# Side-chain replacements in an antibody Fv against a Campylobacter cell division protein

The target was a cell division protein from Campylobacter: MKTNDEKIAEQDLIYEINILLDAMLLYAGVKRERLADAAQLYIENIDVVLQNSDASGADEVIAVVEFLRSKYAELFENKG

The starting Fv, numbered sequentially along each chain, was: VH: QITLKESGPTLVKPTQTLTLTCTFSGFDLDEARVALSWIRQPPGKALEWLASIDKFDVKYYNPSLKSRLTVTKDTSKNQVVLTMTNMDPVDTATYYCAREYPSSLDYWGQGTLVTVSS VL: DIQMTQSPSSLSTSVGDRVTITCRASQDVLVFLAWYQQKPGKAPKLLIYDASILQSGVASRFSGSGSGTDFTFTISSLQPEDVATYFCQQVYSGSDTFGQGTKLEIK

Structure prediction before any mutation:
Amino acid sequence: MKTNDEKIAEQDLIYEINILLDAMLLYAGVKRERLADAAQLYIENIDVVLQNSDASGADEVIAVVEFLRSKYAELFENKG
Amino acid sequence: QITLKESGPTLVKPTQTLTLTCTFSGFDLDEARVALSWIRQPPGKALEWLASIDKFDVKYYNPSLKSRLTVTKDTSKNQVVLTMTNMDPVDTATYYCAREYPSSLDYWGQGTLVTVSS
Amino acid sequence: DIQMTQSPSSLSTSVGDRVTITCRASQDVLVFLAWYQQKPGKAPKLLIYDASILQSGVASRFSGSGSGTDFTFTISSLQPEDVATYFCQQVYSGSDTFGQGTKLEIK
Repeated sequence: MKTNDEKIAEQDLIYEINILLDAMLLYAGVKRERLADAAQLYIENIDVVLQNSDASGADEVIAVVEFLRSKYAELFENKG
Repeated sequence: QITLKESGPTLVKPTQTLTLTCTFSGFDLDEARVALSWIRQPPGKALEWLASIDKFDVKYYNPSLKSRLTVTKDTSKNQVVLTMTNMDPVDTATYYCAREYPSSLDYWGQGTLVTVSS
Repeated sequence: DIQMTQSPSSLSTSVGDRVTITCRASQDVLVFLAWYQQKPGKAPKLLIYDASILQSGVASRFSGSGSGTDFTFTISSLQPEDVATYFCQQVYSGSDTFGQGTKLEIK
């Protein structure tokens, strides 16, 4: 059973991870009004994108984002 | 049991608009990673993806046909509708609807042949 | 757009033979590749997804391998009921691109 301090620290870390994901998706060009959808799709597709992948560290995140940009292009801002 | 069925006209004149309805059962379009796709196949030729619609009402179109295509859904009726404008004899094909889940077209309708001729 | 080059376009071989069909993508599609079987007058049937995973209910003689740009579909021992056209499809991009198909016949 986790202590109260451990639960609070875990909640703070989960919050920080979530806002970092959101910010990363926004910088990658996700439309602000579609952020929740993009975040859900990111999480749903992590395992299949990284299956048999040699990517590590930040390249894992980049691989998933590039998949979303290719598969779900309508979630991203149109830049010429 | 998952089923999909295409319905609509089988004969269309050039310049007319084709409207096809996919009626499906055994799944809901609001399930995770589920999408509904339209694919066509001219007789004896390759499969060509046309359009998809997902649970977020995000619509995806084949870029070469985008100006002619519209896809919409009615989740209360388990229906997805494809509209294709300005039909031409080269658009003669069997039209399929299929479920995309999670990364493949795992269930297909039987298809409906649409002939475009004068 | 991602182009899929499937080869051969047709193949004639004997019952019991090993059959190999390839698809090449014009760019990296990771493992997002599916294989379909289509018999005349019928809708395609999914055989393999994520490059190598056998769809439920599909015979174990069918297999797939590869990632990135080069993919292989194999029938380990051809059976009479496997006469069909086979298609690959990349599903990495929103423009789900199909290969042109391989018509498989028995000598």

Nothing here was measured: all structures and outcomes came from computational prediction.

## VL Val31Ala

Predicted affinity rose with VL Val31Ala, in CDR-L1. The valine had only grazed target Val48, Gln51 and Asn52, whereas alanine settled against Asn52, and VH Val58 and Tyr60 gained contacts with target Leu75 and Lys71, respectively. A smaller side chain may have let the Fv seat more closely. This variant became the incumbent, the design on which further replacements were made.

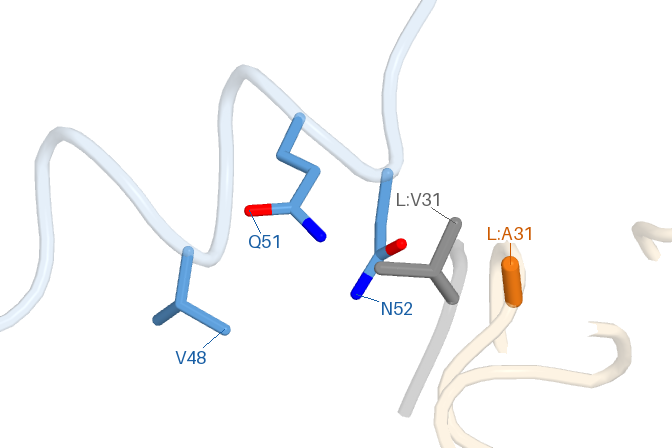
VL Val31Ala, with the old side chain in gray, the new one in orange, and target Val48, Gln51 and Asn52 in blue. These views use one predicted model apiece and draw its polar contacts as dashes; the discussion ignores those that don't recur across predictions.

## VH Phe56Ala

VH Phe56Ala, in CDR-H2, brought a large predicted loss. The phenylalanine had lain against target Asp37, Gln40 and Leu41, with its backbone hydrogen-bonded to target Arg34. The variant could not be placed reliably, but a methyl group was presumably too small to cover that helical surface.

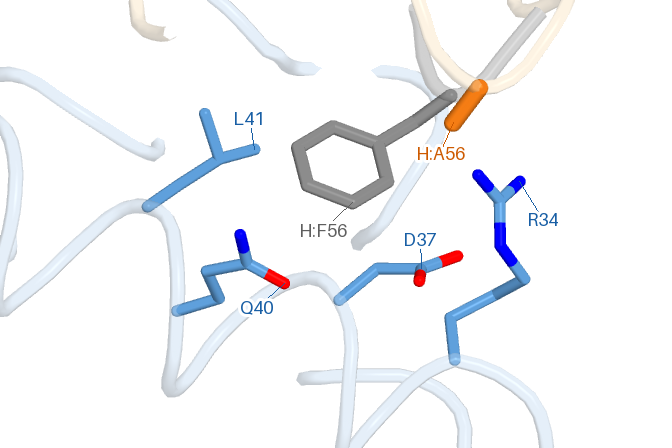
VH Phe56Ala, overlaid on the incumbent's pose beside target Arg34, Asp37, Gln40 and Leu41.

## VH Asp54Thr

The CDR-H2 variant VH Asp54Thr underperformed badly in silico. The aspartate had merely brushed target Tyr72, yet with threonine no dependable binding mode emerged. So slight a contact did not explain the loss.

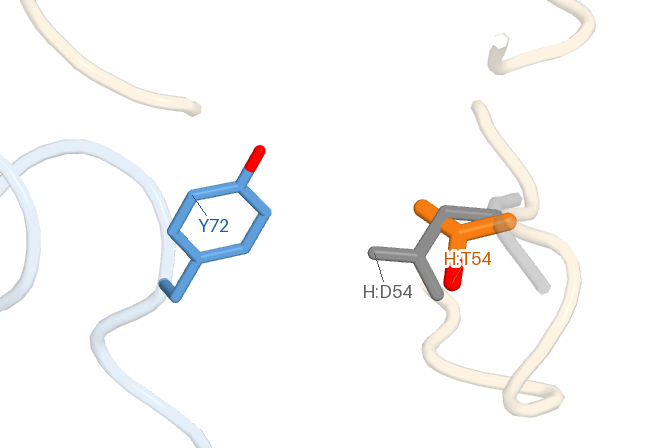
VH Asp54Thr, overlaid on the incumbent's pose near target Tyr72.

## VH Lys55Glu and VH Tyr60Phe

With VH Lys55Glu and Tyr60Phe together in CDR-H2, the modelled interface deteriorated. Lys55 had formed a salt bridge with target Glu44, and glutamate put a like charge there instead. Phe60 still leaned on target Lys71 and Tyr72 but lacked the tyrosine's hydrogen bond to the Lys71 backbone. Charge repulsion was a plausible cause, although neither replacement was tested alone.

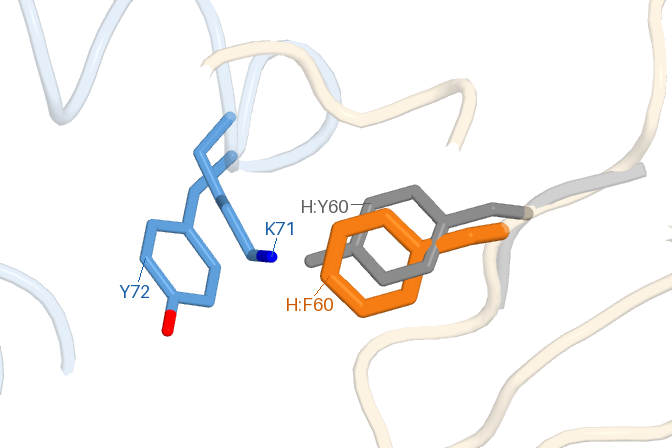
VH Tyr60Phe beside target Lys71 and Tyr72.

## VL Val91Tyr

VL Val91Tyr, in CDR-L3, made the Fv less likely to bind, by the model. The valine's backbone had hydrogen-bonded to target Lys71; tyrosine lost that bond and only skimmed target Phe67 and Lys71. Contacts made by VH Phe56, Val58 and Tyr60 also disappeared, suggesting that the ring was too bulky for this position.

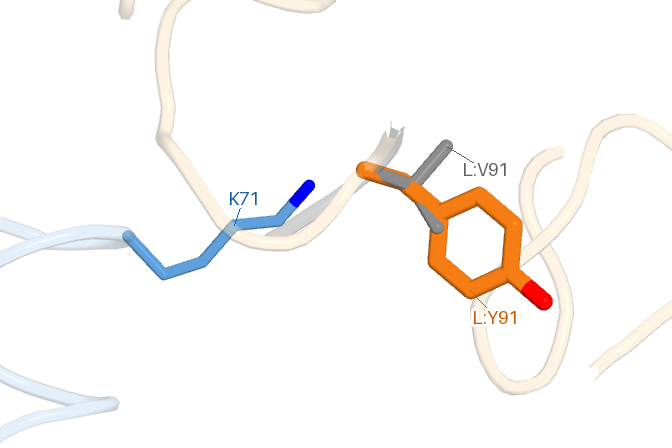
VL Val91Tyr next to target Lys71.

## VH Phe56Tyr and VL Tyr92Ile

Pairing VH Phe56Tyr with VL Tyr92Ile sent predicted affinity sharply down. In the incumbent, VH Phe56 covered the patch around target Leu41, and VL Tyr92, in CDR-L3, rested on target Phe67 and Ser70. The variant gave no trustworthy complex, and the effect of adding a hydroxyl at one site could not be separated from that of removing a ring at the other.

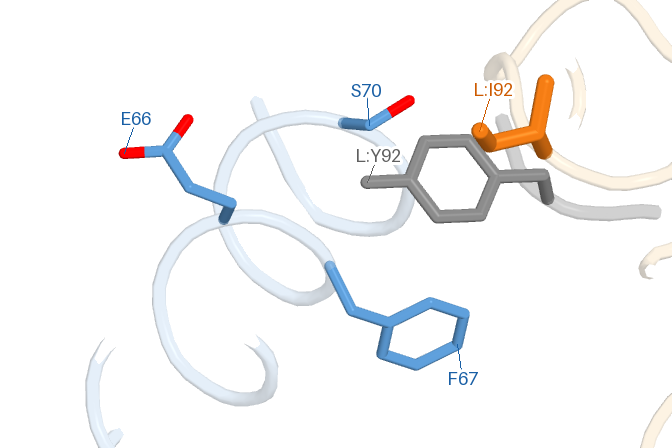
VL Tyr92Ile, overlaid on the incumbent's pose with target Glu66, Phe67 and Ser70.

## VL Tyr92Phe

VL Tyr92Phe produced a predicted loss. Phenylalanine met target Phe67 and Ser70 just as tyrosine had, while VH Arg33 lost touch with target Asn45. The hydroxyl seemed to matter, but the contacts did not show why.

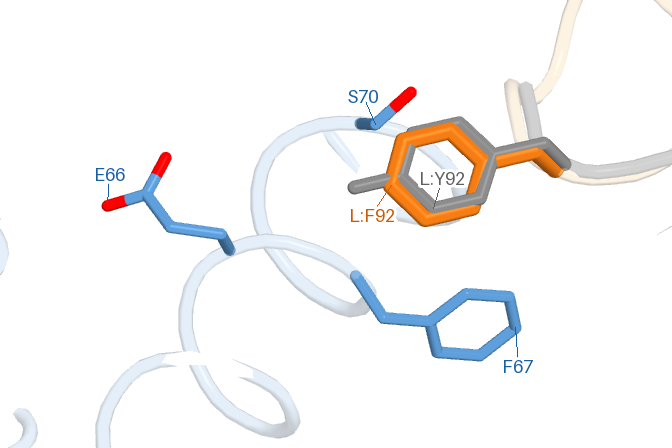
VL Tyr92Phe with target Glu66, Phe67 and Ser70.

## VL Asp96Lys

Reversing a CDR-L3 charge with VL Asp96Lys made the modelled interface much worse. The aspartate's salt bridge to target Lys71 vanished, and the new lysine found no lasting partner. The backbones of VL Val91 and Ser93 also released Lys71, and new hydrogen bonds from VH Tyr60 to the target backbone did not compensate. A positive charge probably spoiled the site that received the target's lysine.

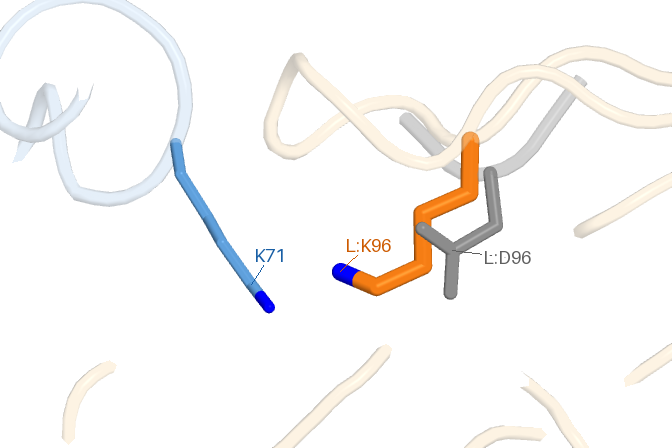
VL Asp96Lys near target Lys71.

## VH Ala35Leu and VL Val91Leu

The variant combining VH Ala35Leu and VL Val91Leu outperformed the incumbent in silico, and both replacements were carried forward. In CDR-H1, Ala35 had made no consistent contact, whereas leucine just reached target Lys71 and Tyr72. VL Leu91 preserved the backbone hydrogen bond to Lys71. The longer aliphatic side chains may have filled space around that lysine, though their separate contributions were unresolved.

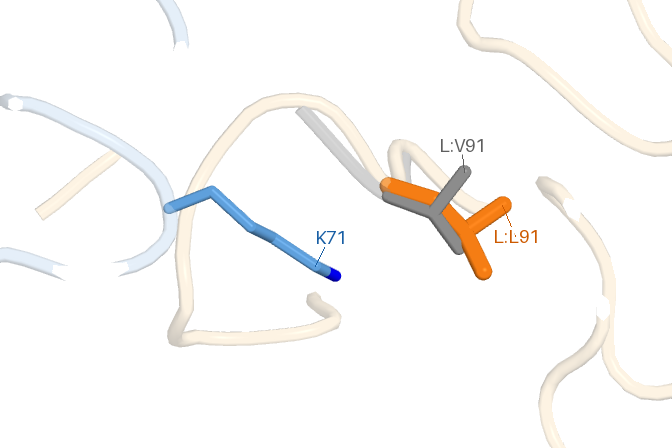
VL Val91Leu beside target Lys71.

## VH Arg33Tyr

With VH Arg33Tyr, in CDR-H1, predicted affinity fell steeply. Arginine had lain along target Glu44 and Asn45; tyrosine kept only Glu44, adding a hydrogen bond to its backbone. Across the interface, VL Phe32 and Asp50 lost their packing against target Asn52. The rigid ring may have disturbed the seating of the Fv, at a cost the new bond could not repay.

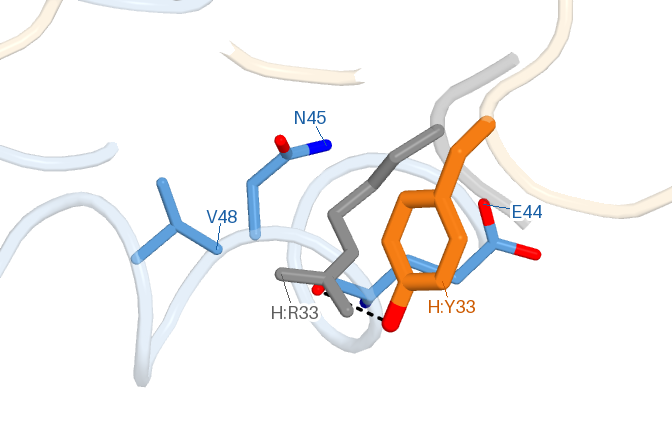
VH Arg33Tyr with target Glu44, Asn45 and Val48.

## VH Phe56Leu

VH Phe56Leu left predicted affinity about the same, and the incumbent stayed. Leucine held on to target Asp37 and Leu41 but gave up the Gln40 contact and the backbone bond to target Arg34. Set beside the alanine result, this suggested that the position needed hydrophobic bulk more than aromaticity.

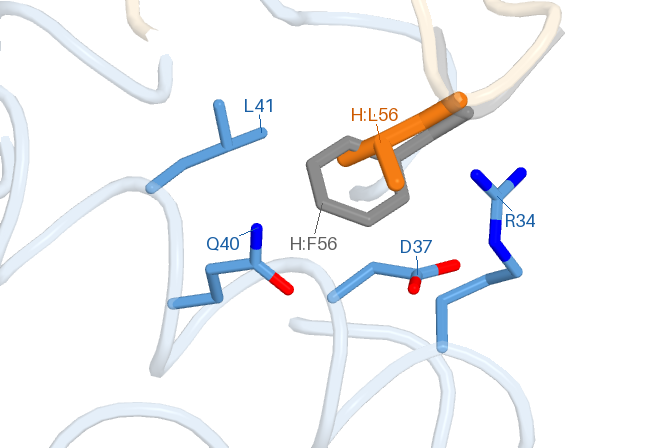
VH Phe56Leu among target Arg34, Asp37, Gln40 and Leu41.

## VH Tyr60Ser

VH Tyr60Ser gave a predicted gain and became part of the incumbent. Tyrosine had pressed against target Lys71 and Tyr72 and hydrogen-bonded to the Lys71 backbone, while serine scarcely reached Lys71. However, VH Asp54 now sat against target Tyr72. Removing the ring perhaps let CDR-H2 fit better, outweighing the lost contacts.

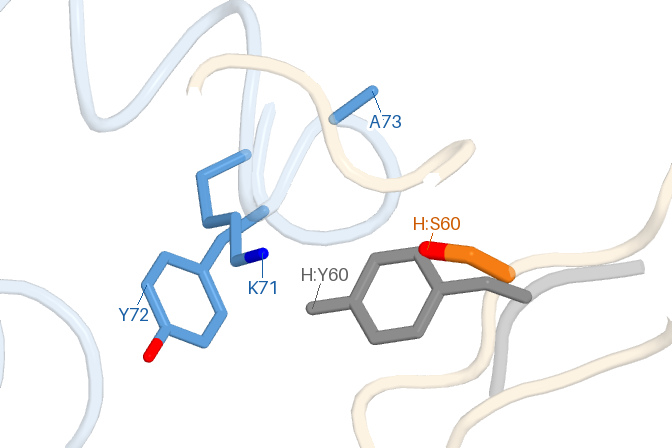
VH Tyr60Ser near target Lys71, Tyr72 and Ala73.

## VH Asp57Gln and VL Ala31Ser

Together, VH Asp57Gln and VL Ala31Ser roughly matched the incumbent in silico and were not kept. In CDR-H2, glutamine stayed at the fringe of target Arg34 and Glu74, like the aspartate before it. Serine retained alanine's contact with target Asn52, although VL Asp50 lost its hydrogen bond to that residue. The result fitted a peripheral VH position 57 and room for a small residue at VL position 31.

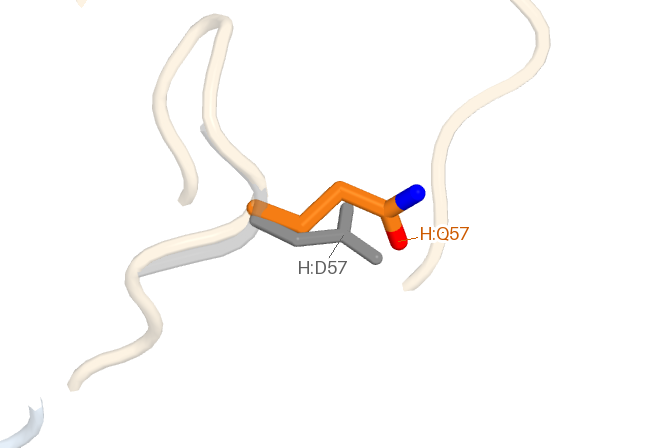
VH Asp57Gln, with no target residue close enough to be drawn.

## VH Arg33Gly and VH Leu35Arg

The CDR-H1 pair VH Arg33Gly and Leu35Arg yielded no clear predicted gain or loss, so the incumbent stood. Arg33 had by now spanned target Glu44, Asn45 and Val48; glycine kept only a faint contact with Glu44. Arg35 lay against target Lys71 and Tyr72 more closely than leucine had and hydrogen-bonded to the Lys71 backbone, but brought a positive charge near that lysine. Opposing effects may have cancelled.

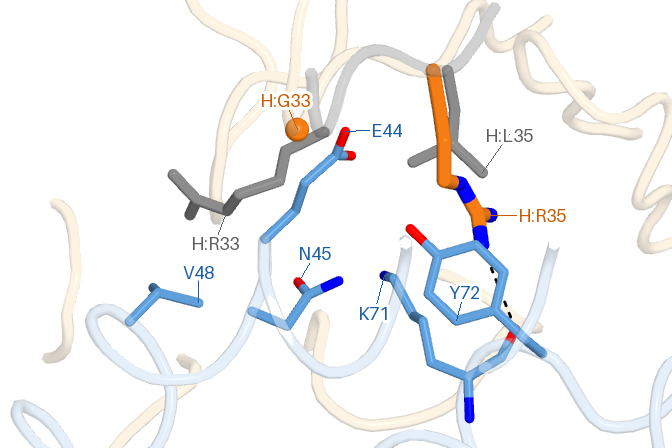
VH Arg33Gly and Leu35Arg with target Glu44, Asn45, Val48, Lys71 and Tyr72.

## VL Leu30Ser

By the model, the CDR-L1 variant VL Leu30Ser was about as likely to bind as the incumbent, which was retained. Leucine had rested on target Asn52, which serine hardly touched, and VL Phe32 and Asp50 lost their contacts with it too. These interactions apparently contributed little by themselves.

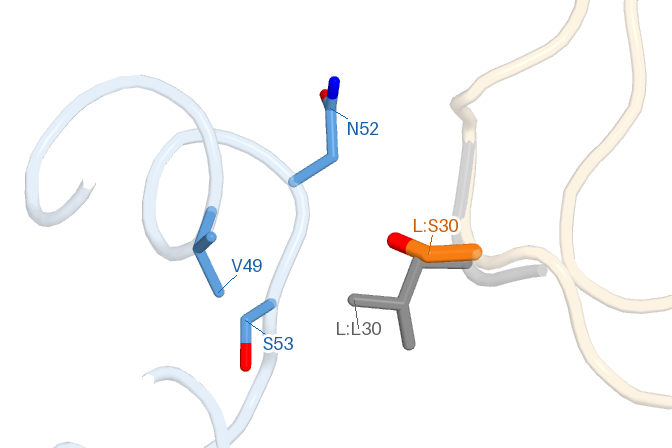
VL Leu30Ser beside target Val49, Asn52 and Ser53.

## VH Phe56Glu and VH Val58Asp

When VH Phe56Glu and Val58Asp were combined, the modelled interface deteriorated severely. Glu56 met target Arg34 but abandoned the Leu41 patch and placed its charge near target Asp37. Asp58 traded valine's packing against target Tyr72 and Leu75 for a salt bridge to Arg34 and contact with Glu74. The Fv shifted, and VH Arg33 paired with target Glu44. The new salt bridges apparently could not replace the hydrophobic contacts, though neither replacement could be blamed alone.

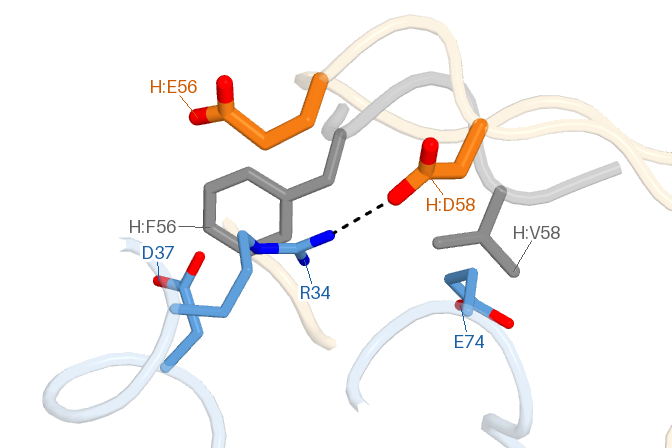
VH Phe56Glu and Val58Asp near target Arg34, Asp37 and Glu74, with the incumbent overlaid on the variant's pose.

## The resulting Fv and what the predictions favored

The best design carried VH Ala35Leu and Tyr60Ser with VL Val31Ala and Val91Leu. It far outperformed the starting Fv in silico, and its interface was predicted with confidence.

Its sequence was: VH: QITLKESGPTLVKPTQTLTLTCTFSGFDLDEARVLLSWIRQPPGKALEWLASIDKFDVKSYNPSLKSRLTVTKDTSKNQVVLTMTNMDPVDTATYYCAREYPSSLDYWGQGTLVTVSS VL: DIQMTQSPSSLSTSVGDRVTITCRASQDVLAFLAWYQQKPGKAPKLLIYDASILQSGVASRFSGSGSGTDFTFTISSLQPEDVATYFCQQLYSGSDTFGQGTKLEIK

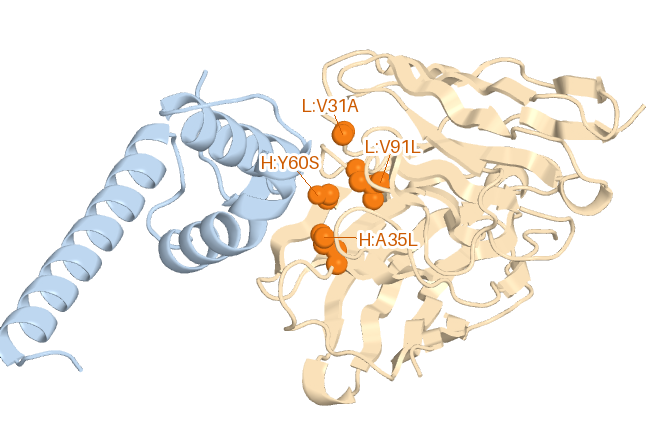
The whole complex, with the target in pale blue, the Fv in pale orange, and side chains that differ from the start as orange spheres.

The predictions favored a binder that surrounded target Lys71, with carboxylates at VL Asp96 and VH Glu100 and backbone hydrogen bonds from VL positions 91 and 93. Nearby they preferred leucines at VH 35 and VL 91, tested only as a pair, and tyrosine at VL 92 against target Phe67 and Ser70. VL Phe32, never varied, covered target Val48, Val49 and Phe67.

In VH, the preferred CDR-H2 had phenylalanine or leucine at 56 over target Leu41, and it retained Asp54, Lys55 opposite target Glu44, and Val58 against target Tyr72 and Leu75. Small side chains were favored at VH 60 and VL 31, while VH 57 and VL 30 appeared tolerant. The predictions argued against tyrosine at VH 33 or VL 91, a positive charge at VL 96, threonine at VH 54, alanine at VH 56, and the combinations that added acidic residues to CDR-H2.